Side-chain replacements in a nanobody against a bacterial OmpA-like domain

Target, a bacterial OmpA-like domain-containing protein (possibly one domain of it): MYVNFDTDQTTIRPESEPTVAEVVTLLRQHPQLRLGVEGHTDNTGSPAHNRQLSQGRAQAVVAKLTQAGIATERLRAAGFGSDKPLVANDTEPHKAQNRRVELVKL

Starting nanobody: QVKLEESGGGLVQAGGSLRLSCAASERISDDAMMAWFRQAPGAEREFVAVILGYGDGTYYADSVKGRFTISRDNAKVTVYLQMNNLKREDTAVYFCAVTEFYPEGDYPEQKEYWGQGTQVTVSS

Modelled complex:
């Protein structure tokens, strides 16, 4: 599951809010489930900036889940900068796909 | 090991204000999340507010929006909760929590620290 972001932003795009709601529902239905919250950037900006930005994106998603009542200990947040692209950073639509948080089963 | 100490709790009349503080025993990483939770008698612990490490973004429980403000000092060793227009429903033990992240390999280590709590009692 992916949550998307604009360039240089940690604000969750409106079209990703249904995905956040689905994740909350999944976590409530499965009390033993734990998720990795993995932040990513496209390849613009410095590696240090991208590491910080990706961590901020992961934390924003954790905050939304915690606000919805999900225990923080069920979540592992990590920022990977631009080190793990989903697709090549060769076009703006592809860069937009890389500006994301991935929710992965732990 | 980081230790968290809450202060500023006490007895206050409804409509009043309190400012809670949570001090860390040592410097906390710049990217740590810092939060407040509360637990009323006979209830489960519930989220109150969080301040993010990146950009100082804040999030609040719906029940406290517009009345409570989370903040922290520039050294990131103290987090605050300004509580205004207090209501009887705000009576609880308030806990400070800090989550630090250790970016190692594919899955960074994550550590959570909790304070022992400070009582807030709102009288009618």
């Amino acid at each position: 599951m992916y949550v998307n972001f604009d360039t240089d932003q940690t604000t969750i795009r409106p079209e990703s809010e249904p995905t956040v709601a689905e994740v909350v529902t999944l976590l409530r239905q499965h009390p033993q489930l734990r998720l990795g919250v993995e932040g990513h950037t496209d390849n613009t900006g410095s590696p240090a900036h991208n590491r910080q930005l990706s961590q901020g994106r992961a934390q924003a998603v954790v905050a939304k889940l915690t606000q919805a009542g999900i225990a923080t200990e069920r979540l592992r947040a990590a920022g990977f900068g631009s080190d793990k692209p989903l697709v090549a950073n060769d076009t703006e639509p592809h860069k937009a796909q890389n500006r994301r948080v991935e929710l992965v089963k732990l | 090991q980081v230790k968290l100490e809450e202060s500023g709790g006490g007895l206050v009349q409804a409509g009043g204000s309190l400012r809670l503080s949570c001090a860390a025993s040592e410097r906390i990483s710049d990217d740590a999340m810092m939060a407040w939770f509360r637990q009323a008698p006979g209830a489960e612990r519930e989220f109150v507010a969080v301040i993010l490490g990146y950009g100082d973004g804040t999030y609040y429980a719906d029940s406290v929006k517009g009345r409570f403000t989370i903040s922290r000092d520039n050294a990131k060793v103290t987090v605050y909760l300004q509580m205004n227009n207090l209501k009887r429903e705000d009576t609880a033990v308030y806990f400070c929590a800090v989550t630090e992240f250790y970016p190692e390999g594919d899955y960074p280590e994550q550590k959570e620290y909790w304070g022992q709590g400070t009582q807030v009692t709102v009288s009618s």

The site on the target combined a helical face, including Gln52, Gly56, Gln59, Ala63, Thr66 and Gln67, with strands carrying Glu38 and Leu75 to Ala78, and nearby loop residues such as Thr10. The nanobody's CDR1 and CDR2 loops lay mainly against the helix, helped by framework residues, while CDR3 reached the strands. Numbering runs sequentially along each chain and follows no antibody scheme.

None of these nanobodies was made or assayed, so every structure and binding effect here is a prediction. In each round, a script made several replacements in the incumbent, the best nanobody so far, and the variant was compared with it.

Round 1 combined Val50Ser, Leu52Phe, Phe101Ser and Gln110Met and was predicted to be severely damaging. The model could not place the variant with confidence. Phe101 had rested on target Gln59 and Ala77, and Gln110 had hydrogen-bonded to the backbone of target Leu75 and Ala77. Serine offers little packing surface and methionine lacks an amide, so both interactions may have suffered.

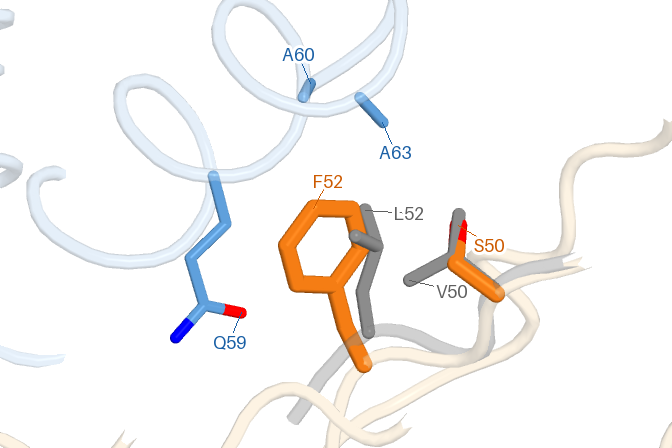
Leu52Phe and Val50Ser near target Gln59, Ala60 and Ala63, with the variant laid onto the earlier pose, old side chains gray, new ones orange and target residues blue. Each close-up shows one of several predicted models, with close polar atoms joined by dashes; the text counts only contacts that most of the models share.

With Tyr59Phe, Phe101Leu, Tyr107Phe and Glu112Asp in round 2, the modelled interface deteriorated. Both new phenylalanines spread their contacts, Phe107 reaching target Gly36, Arg76 and Val104. However, Leu101 kept only target Ala77, Asp112 had no steady partner, and the binder's Tyr54 left target Thr10. Wider packing in one place apparently did not offset losses elsewhere.

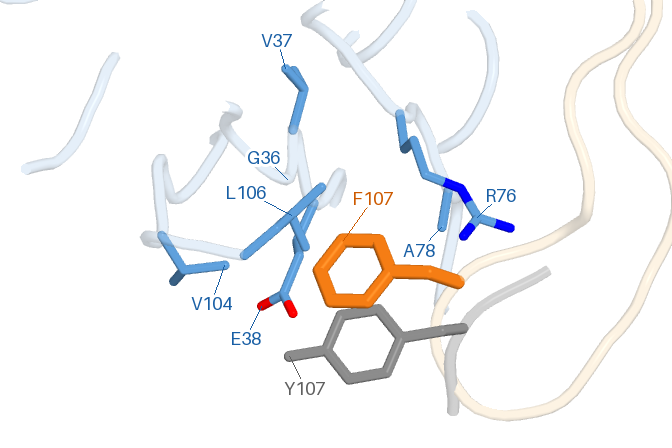
Tyr107Phe among target Gly36, Glu38, Arg76, Val104 and Leu106.

Round 3 brought Leu52Asp, Gly53Ile, Phe101Trp and Tyr107Lys, leaving the nanobody far less likely to bind, by the model. No reliable pose emerged. Aspartate may have been costly where Leu52 had covered target Gln59 and Ala60, since burying a charge strips away its water. Lysine also removed the ring that had lain on target Glu38 and Leu106.

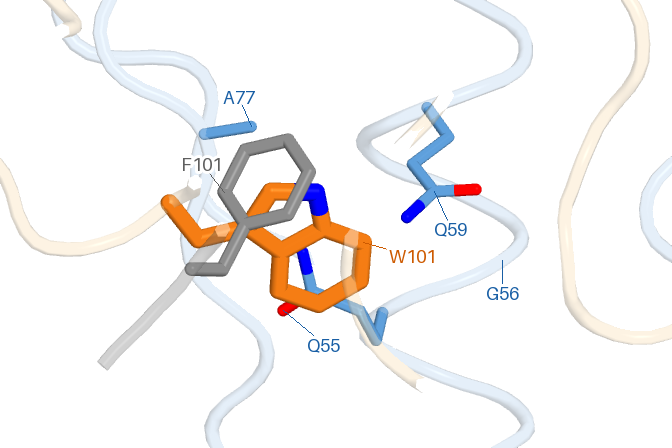
Phe101Trp near target Gln55, Gln59 and Ala77, with the variant laid onto the earlier pose.

Leu52Lys, Gly53Arg, Tyr54Met and Thr99Asp, in round 4, were predicted to weaken binding greatly, and the variant's position was uncertain. Adjacent positive charges were probably a poor match for the uncharged helix surface around target Gln59. Methionine also gave up the flat ring that Tyr54 had set against target Thr10, Gln52, Leu53 and Gly56.

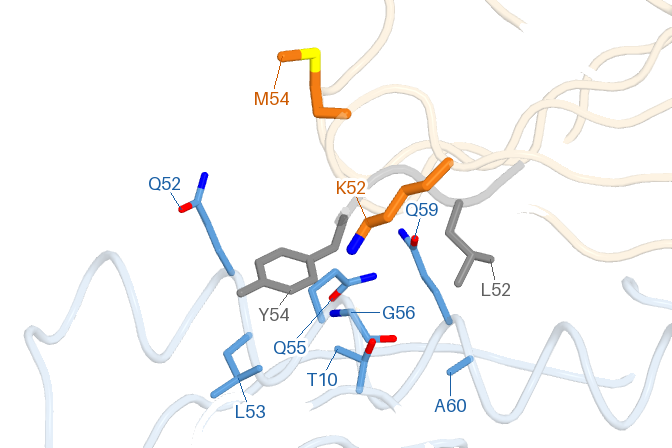
Tyr54Met and Leu52Lys near target Thr10, Leu53, Gly56 and Gln59, with the variant laid onto the earlier pose.

In round 5, Leu52Arg, Phe101Leu, Tyr107Phe and Pro108Arg were predicted to be highly damaging. The replacements at 101 and 107 had allowed a pose in round 2, but here none was dependable. Suspicion therefore fell on the arginines, long and charged where leucine and proline had touched target Ala60 and Ala78.

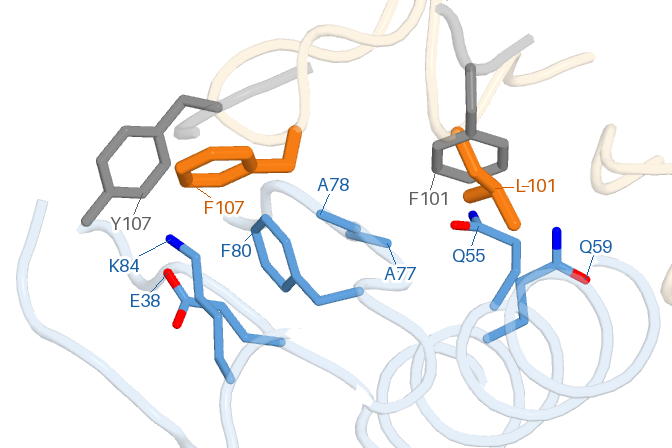
Tyr107Phe and Phe101Leu near target Glu38, Gln59 and Ala77, with the variant laid onto the earlier pose.

Round 6 introduced Asp31Asn, Ala32Ser, Met33Leu and Pro108Ser, and the modelled interface improved. Asn31 retained the backbone hydrogen bond to target Gln59, and Leu33 took over methionine's packing on target Gln59 and Val62. Ser108 lost proline's contact with target Ala78, but the binder's Val50, Tyr59 and Tyr107 gained packing on target Ala63, Gln67 and Ala77, respectively. The benefit may have come from better overall seating. This variant became the incumbent.

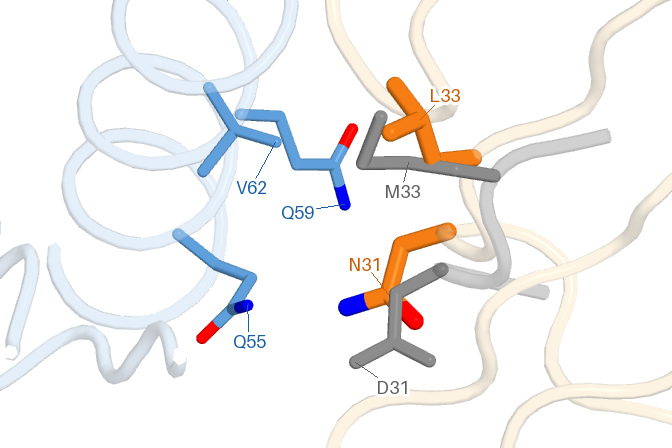
Met33Leu and Asp31Asn beside target Gln55, Gln59 and Val62.

Leu52Asn, Thr99Ile, Gln110Pro and Glu112Ile followed in round 7 and were predicted to strengthen binding. Asn52 still lay on target Gln59 but added hydrogen bonds to target Thr10 and the Gly56 backbone, suggesting that a compact, neutral amide suited this spot. Ile99 packed on target Thr72, and Pro110 and Ile112 on target Glu73. The set prevailed despite losing Gln110's hydrogen bonds to the strand and Glu112's salt bridge to target Arg76, and all four replacements were carried forward.

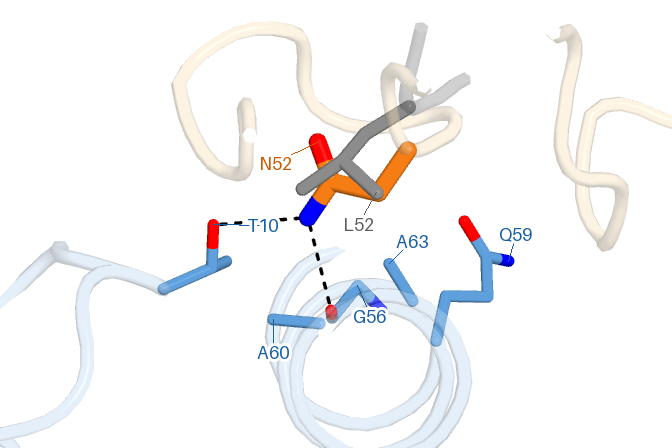
Leu52Asn with target Thr10, Gly56, Gln59 and Ala60.

After Asn31Thr, Tyr59Trp, Tyr102Met and Glu104Leu in round 8, the modelled interface deteriorated sharply. Thr31 lacked asparagine's hydrogen bond to the backbone of target Ala77, while Trp59 lost tyrosine's bond to the Ala60 backbone and its packing on target Gln67. The bond from Asn52 to target Thr10 also vanished. Leu104 gained packing around target Phe80, but the polar losses probably mattered more.

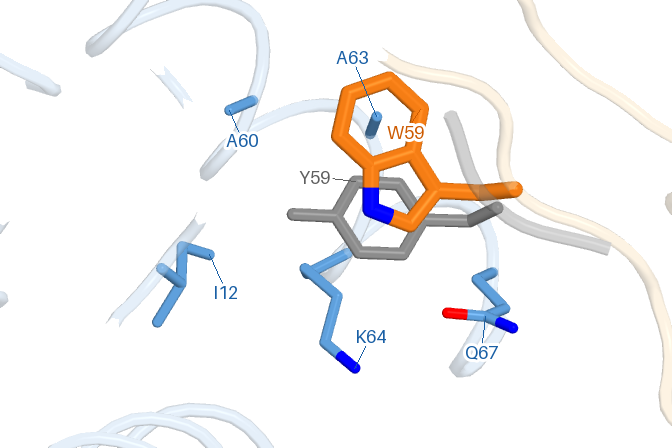
Tyr59Trp against target Ala60, Ala63, Lys64 and Gln67.

Round 9 tried Asp56Asn, Ile99Thr, Glu109His and Ile112Thr, which made binding much less likely, by the model. The complex could not be predicted reliably. The threonines reduced the nonpolar surface facing target Thr72 and Glu73, and Asn56 altered a side chain hydrogen-bonded to target Thr10. The old contacts did not explain so large an effect.

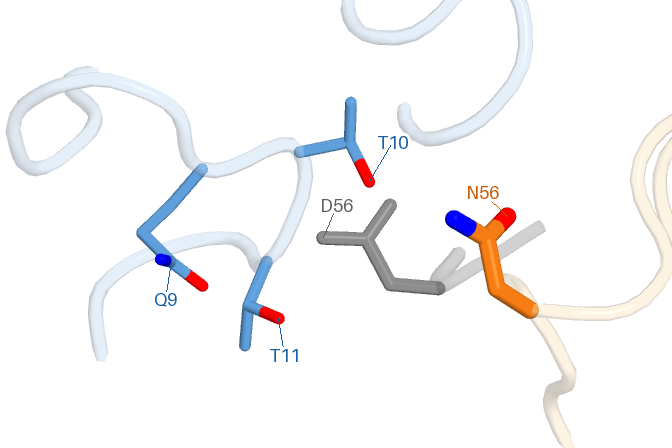
Asp56Asn beside target Gln9, Thr10 and Thr11.

Val50Ile, Gly53Ile, Asp56Gly and Gly57Thr, in round 10, were predicted to be advantageous. The longer Ile50 reached target Thr66 as well as Ala63. Gly56 gave up aspartate's hydrogen bonds to target Thr10, but Thr57 supplied one instead. Ile53 made no lasting contact, and the backbone bond from that position to target Gln59 was lost, while Asn52 gained a bond to Gln59 and Asn31 switched to target Gln52. This became the new incumbent, showing that Gly53Ile, also present in round 3, could be accommodated in different company.

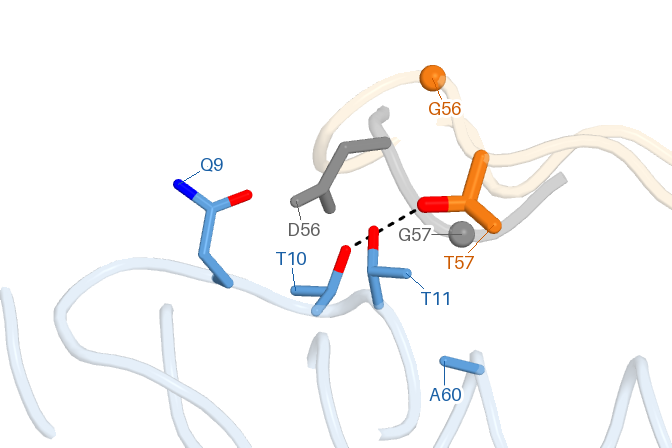
Asp56Gly and Gly57Thr near target Thr10, Thr11 and Ala60.

Round 11 made Ile50Val, Tyr54Phe, Ile99Gly and Glu109Arg, and predicted binding weakened drastically, with no trustworthy pose. Glu109 had formed a salt bridge with target Arg76, so arginine plausibly turned attraction into repulsion. Valine also shortened the side chain facing target Thr66, and glycine may have loosened CDR3.

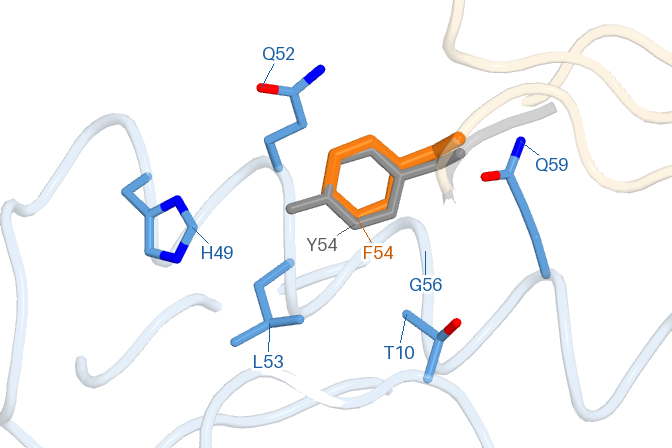
Tyr54Phe among target Thr10, Gln52, Leu53 and Gly56.

The modelled interface deteriorated greatly in round 12, with Ser32Asn, Tyr54Trp, Phe101Tyr and Tyr107Phe. Tyr101 kept its predecessor's contacts, but Trp54 no longer lay on target Gly56. Phe107 packed broadly yet lacked the hydroxyl to hydrogen-bond to target Glu38, and the backbone bond between the binder's Ser108 and target Ala77 disappeared, as did Asn31's bond to target Gln52. Retaining aromatic rings seemed insufficient without these polar interactions.

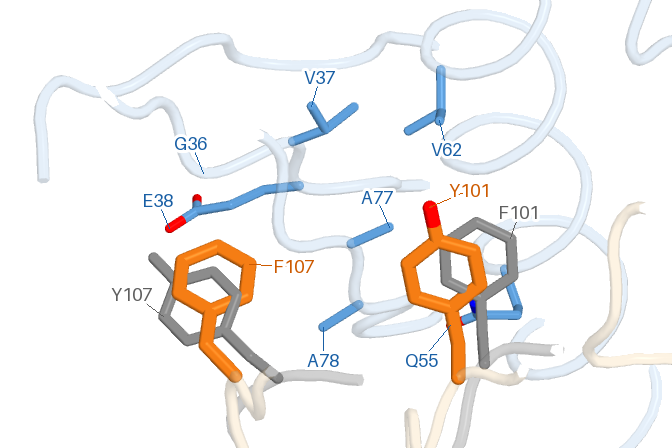
Tyr107Phe and Phe101Tyr with target Glu38, Val62, Ala77 and Ala78.

Ile50Val, Thr57Leu, Tyr59His and Tyr107Lys made up round 13 and were predicted to be very damaging. The model found no convincing placement. Leucine could not reproduce Thr57's hydrogen bond to target Thr10. Lysine might in principle pair with target Glu38, but it would also approach target Arg76 and could hardly cover the strands as tyrosine had.

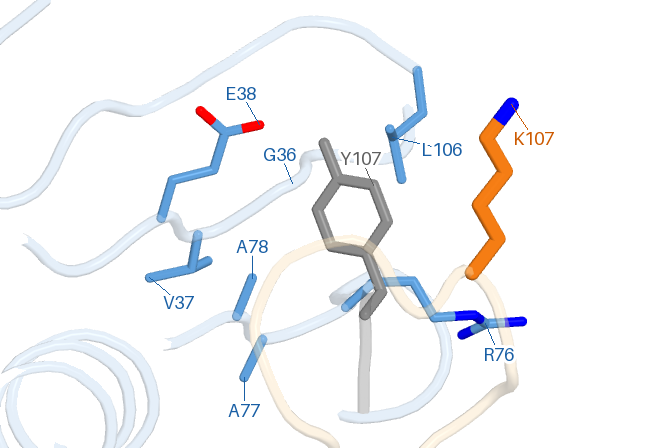
Tyr107Lys near target Glu38, Arg76, Ala77 and Leu106, with the variant laid onto the earlier pose.

Round 14, with Leu33Phe, Tyr54Leu, Ile99His and Asp106Phe, yielded a nanobody far less likely to bind, by the model, and its docking was unresolved. Phenylalanine may have crowded the space Leu33 filled against target Gln59, Val62 and Ala63. Leucine at 54 also removed a ring from over target Gly56, where the absence of a side chain lets flat groups approach a helix closely.

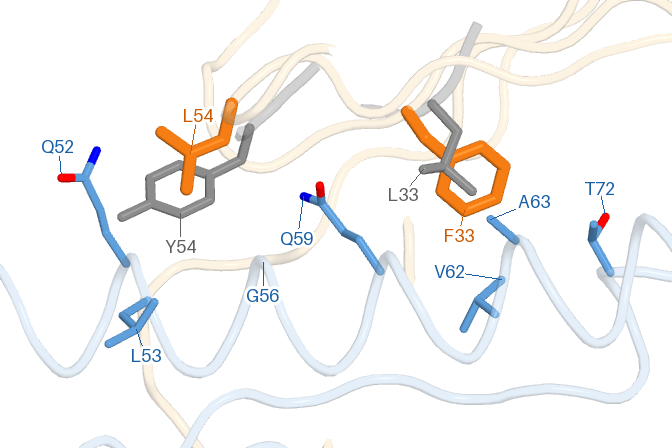
Tyr54Leu and Leu33Phe with target Leu53, Gly56, Gln59 and Val62.

In round 15, Ile50Val, Asn52Leu, Tyr107Ser and Ser108Gly were predicted to weaken binding. Val50 fell short of target Thr66, Leu52 lost asparagine's hydrogen bonds, and Ser107 only grazed the strands. Gly108 preserved the backbone bond to target Ala77, which needs no side chain and may have helped limit the damage.

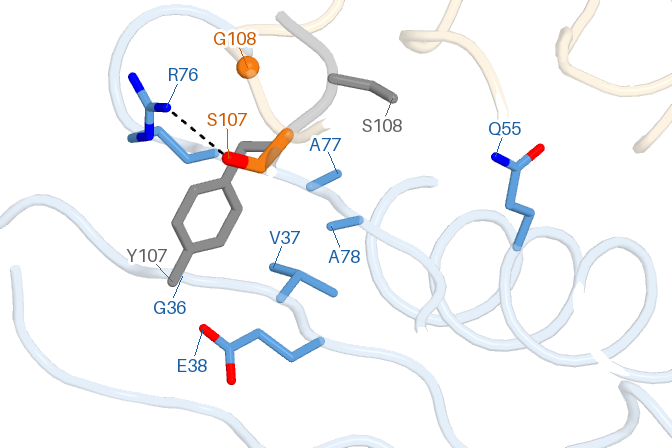
Tyr107Ser and Ser108Gly beside target Glu38, Arg76, Ala77 and Ala78.

Round 16 combined Asp30Ile, Gly55Leu, Thr57Arg and Tyr107Ile and was predicted to be severely damaging, leaving the binding mode undefined. Leucine and arginine added bulk near target Thr10, where glycine and threonine had sufficed. Isoleucine at 107 remained hydrophobic but had neither tyrosine's reach nor a group to bond with target Glu38.

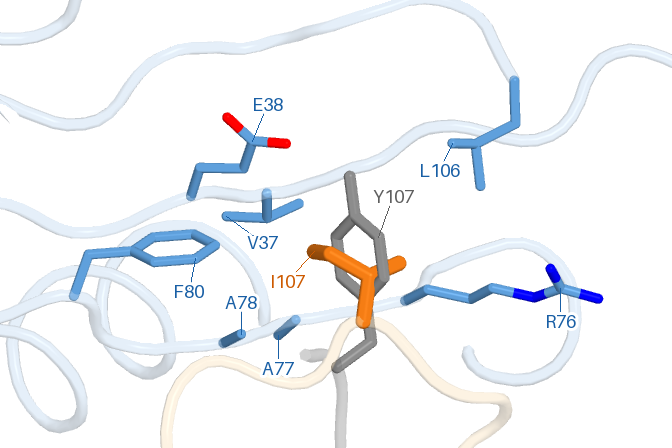
Tyr107Ile near target Glu38, Arg76, Ala78 and Leu106.

With Asn31Arg, Asn52Arg, Asp106Leu and Tyr107Leu in round 17, binding became much less likely, by the model. No credible complex formed. Arginine can donate hydrogen bonds, but was probably too long to reproduce those the asparagines had made to target Gln52, Gly56 and Gln59. The tyrosine covering the strands was removed at the same time.

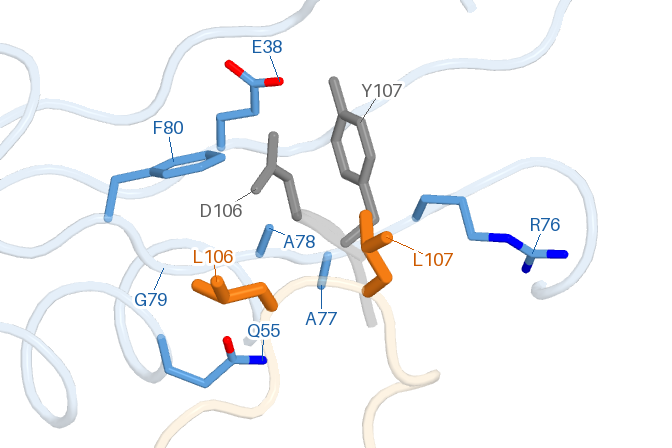
Tyr107Leu and Asp106Leu near target Glu38, Ala77, Ala78 and Phe80.

Leu33Ala, Asn52Ser, Asp106Phe and Tyr107His came in round 18, and the modelled interface deteriorated steeply. Ala33 lost hold of the helix, and Ser52 touched target Gln59 without hydrogen-bonding. Phe106 took over part of Tyr107's patch, on target Glu38, Arg76 and Leu106, while His107 only brushed Arg76. The borrowed ring apparently could not compensate, and Ser108's backbone bond to target Ala77 was lost.

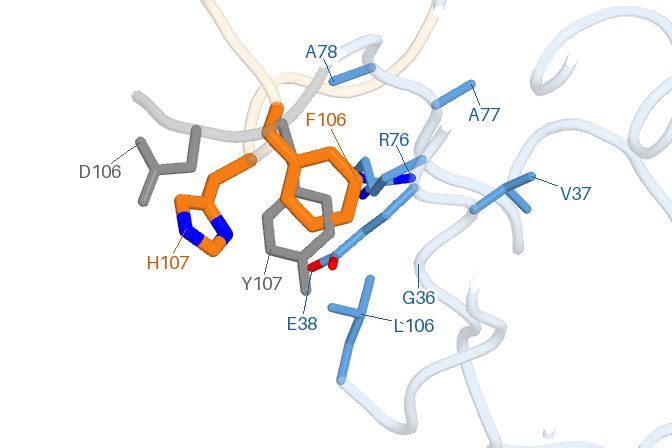
Tyr107His and Asp106Phe with target Glu38, Arg76 and Leu106, the old binder laid onto the new pose.

Round 19 made Asn31Asp, Asn52Leu, Tyr107Arg and Ser108Ile, which were predicted to weaken binding greatly. Asp31 exchanged the bond to target Gln52 for a backbone bond to Gln59, and Leu52 offered packing alone. Arg107 found no stable partner, and Ile108 bonded through its backbone to target Arg76 instead of Ala77, suggesting that CDR3 had slipped along the strand.

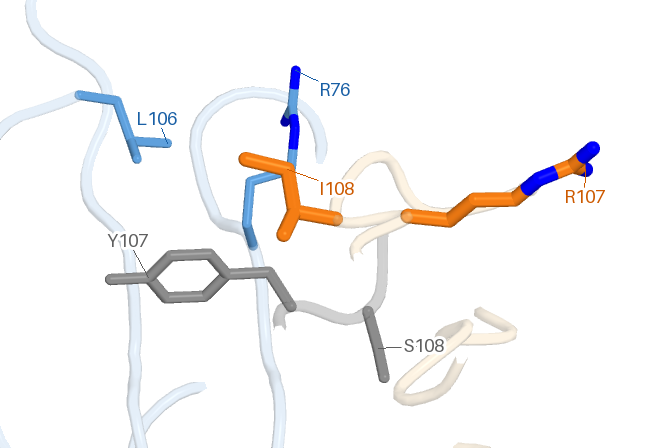
Tyr107Arg and Ser108Ile near target Arg76 and Leu106, the old binder laid onto the new pose.

The best design overall was the incumbent from round 10, which accumulated the replacements of rounds 6, 7 and 10. It had a confidently modelled interface and was far more likely to bind than the starting nanobody, by the model.

Final nanobody: QVKLEESGGGLVQAGGSLRLSCAASERISDNSLMAWFRQAPGAEREFVAIINIYGGTTYYADSVKGRFTISRDNAKVTVYLQMNNLKREDTAVYFCAVIEFYPEGDYSEPKIYWGQGTQVTVSS

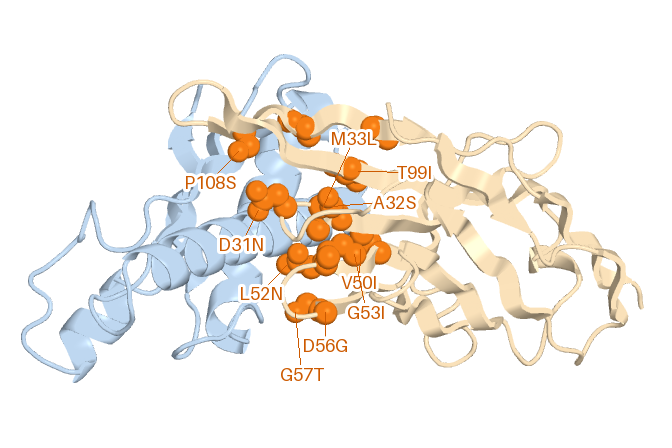
The whole final complex, with the target pale blue, the binder pale orange and side chains that differ from the start as orange spheres.

Because replacements always came in groups, the preference at any single position remained an inference. Along the target helix, the predictions favored compact, neutral hydrogen-bonding groups: binder Asn31 for target Gln52, and Asn52 for target Gly56 and Gln59, with Thr57 serving the nearby target Thr10. They favored medium aliphatic side chains, Leu33 and Ile50, over target Val62, Ala63 and Thr66. Binder rings supplied further cover, with Tyr54 on target Gly56, Tyr59 and Phe47 toward target Gln67, and Phe101 spanning target Gln59 and Ala77.

On the strands, the predictions favored binder Tyr107, whose ring covered the surface while its hydroxyl could bond to target Glu38. They also favored a small residue at 108 with its backbone paired to target Ala77, and an acidic residue at 109 facing target Arg76. They disfavored sets that put charge or extra bulk at 52, brought positive charge near target Arg76, traded hydrogen bonds for packing around target Thr10 or Glu38, or replaced Tyr54, Tyr59, Phe101 or Tyr107, even with another aromatic residue.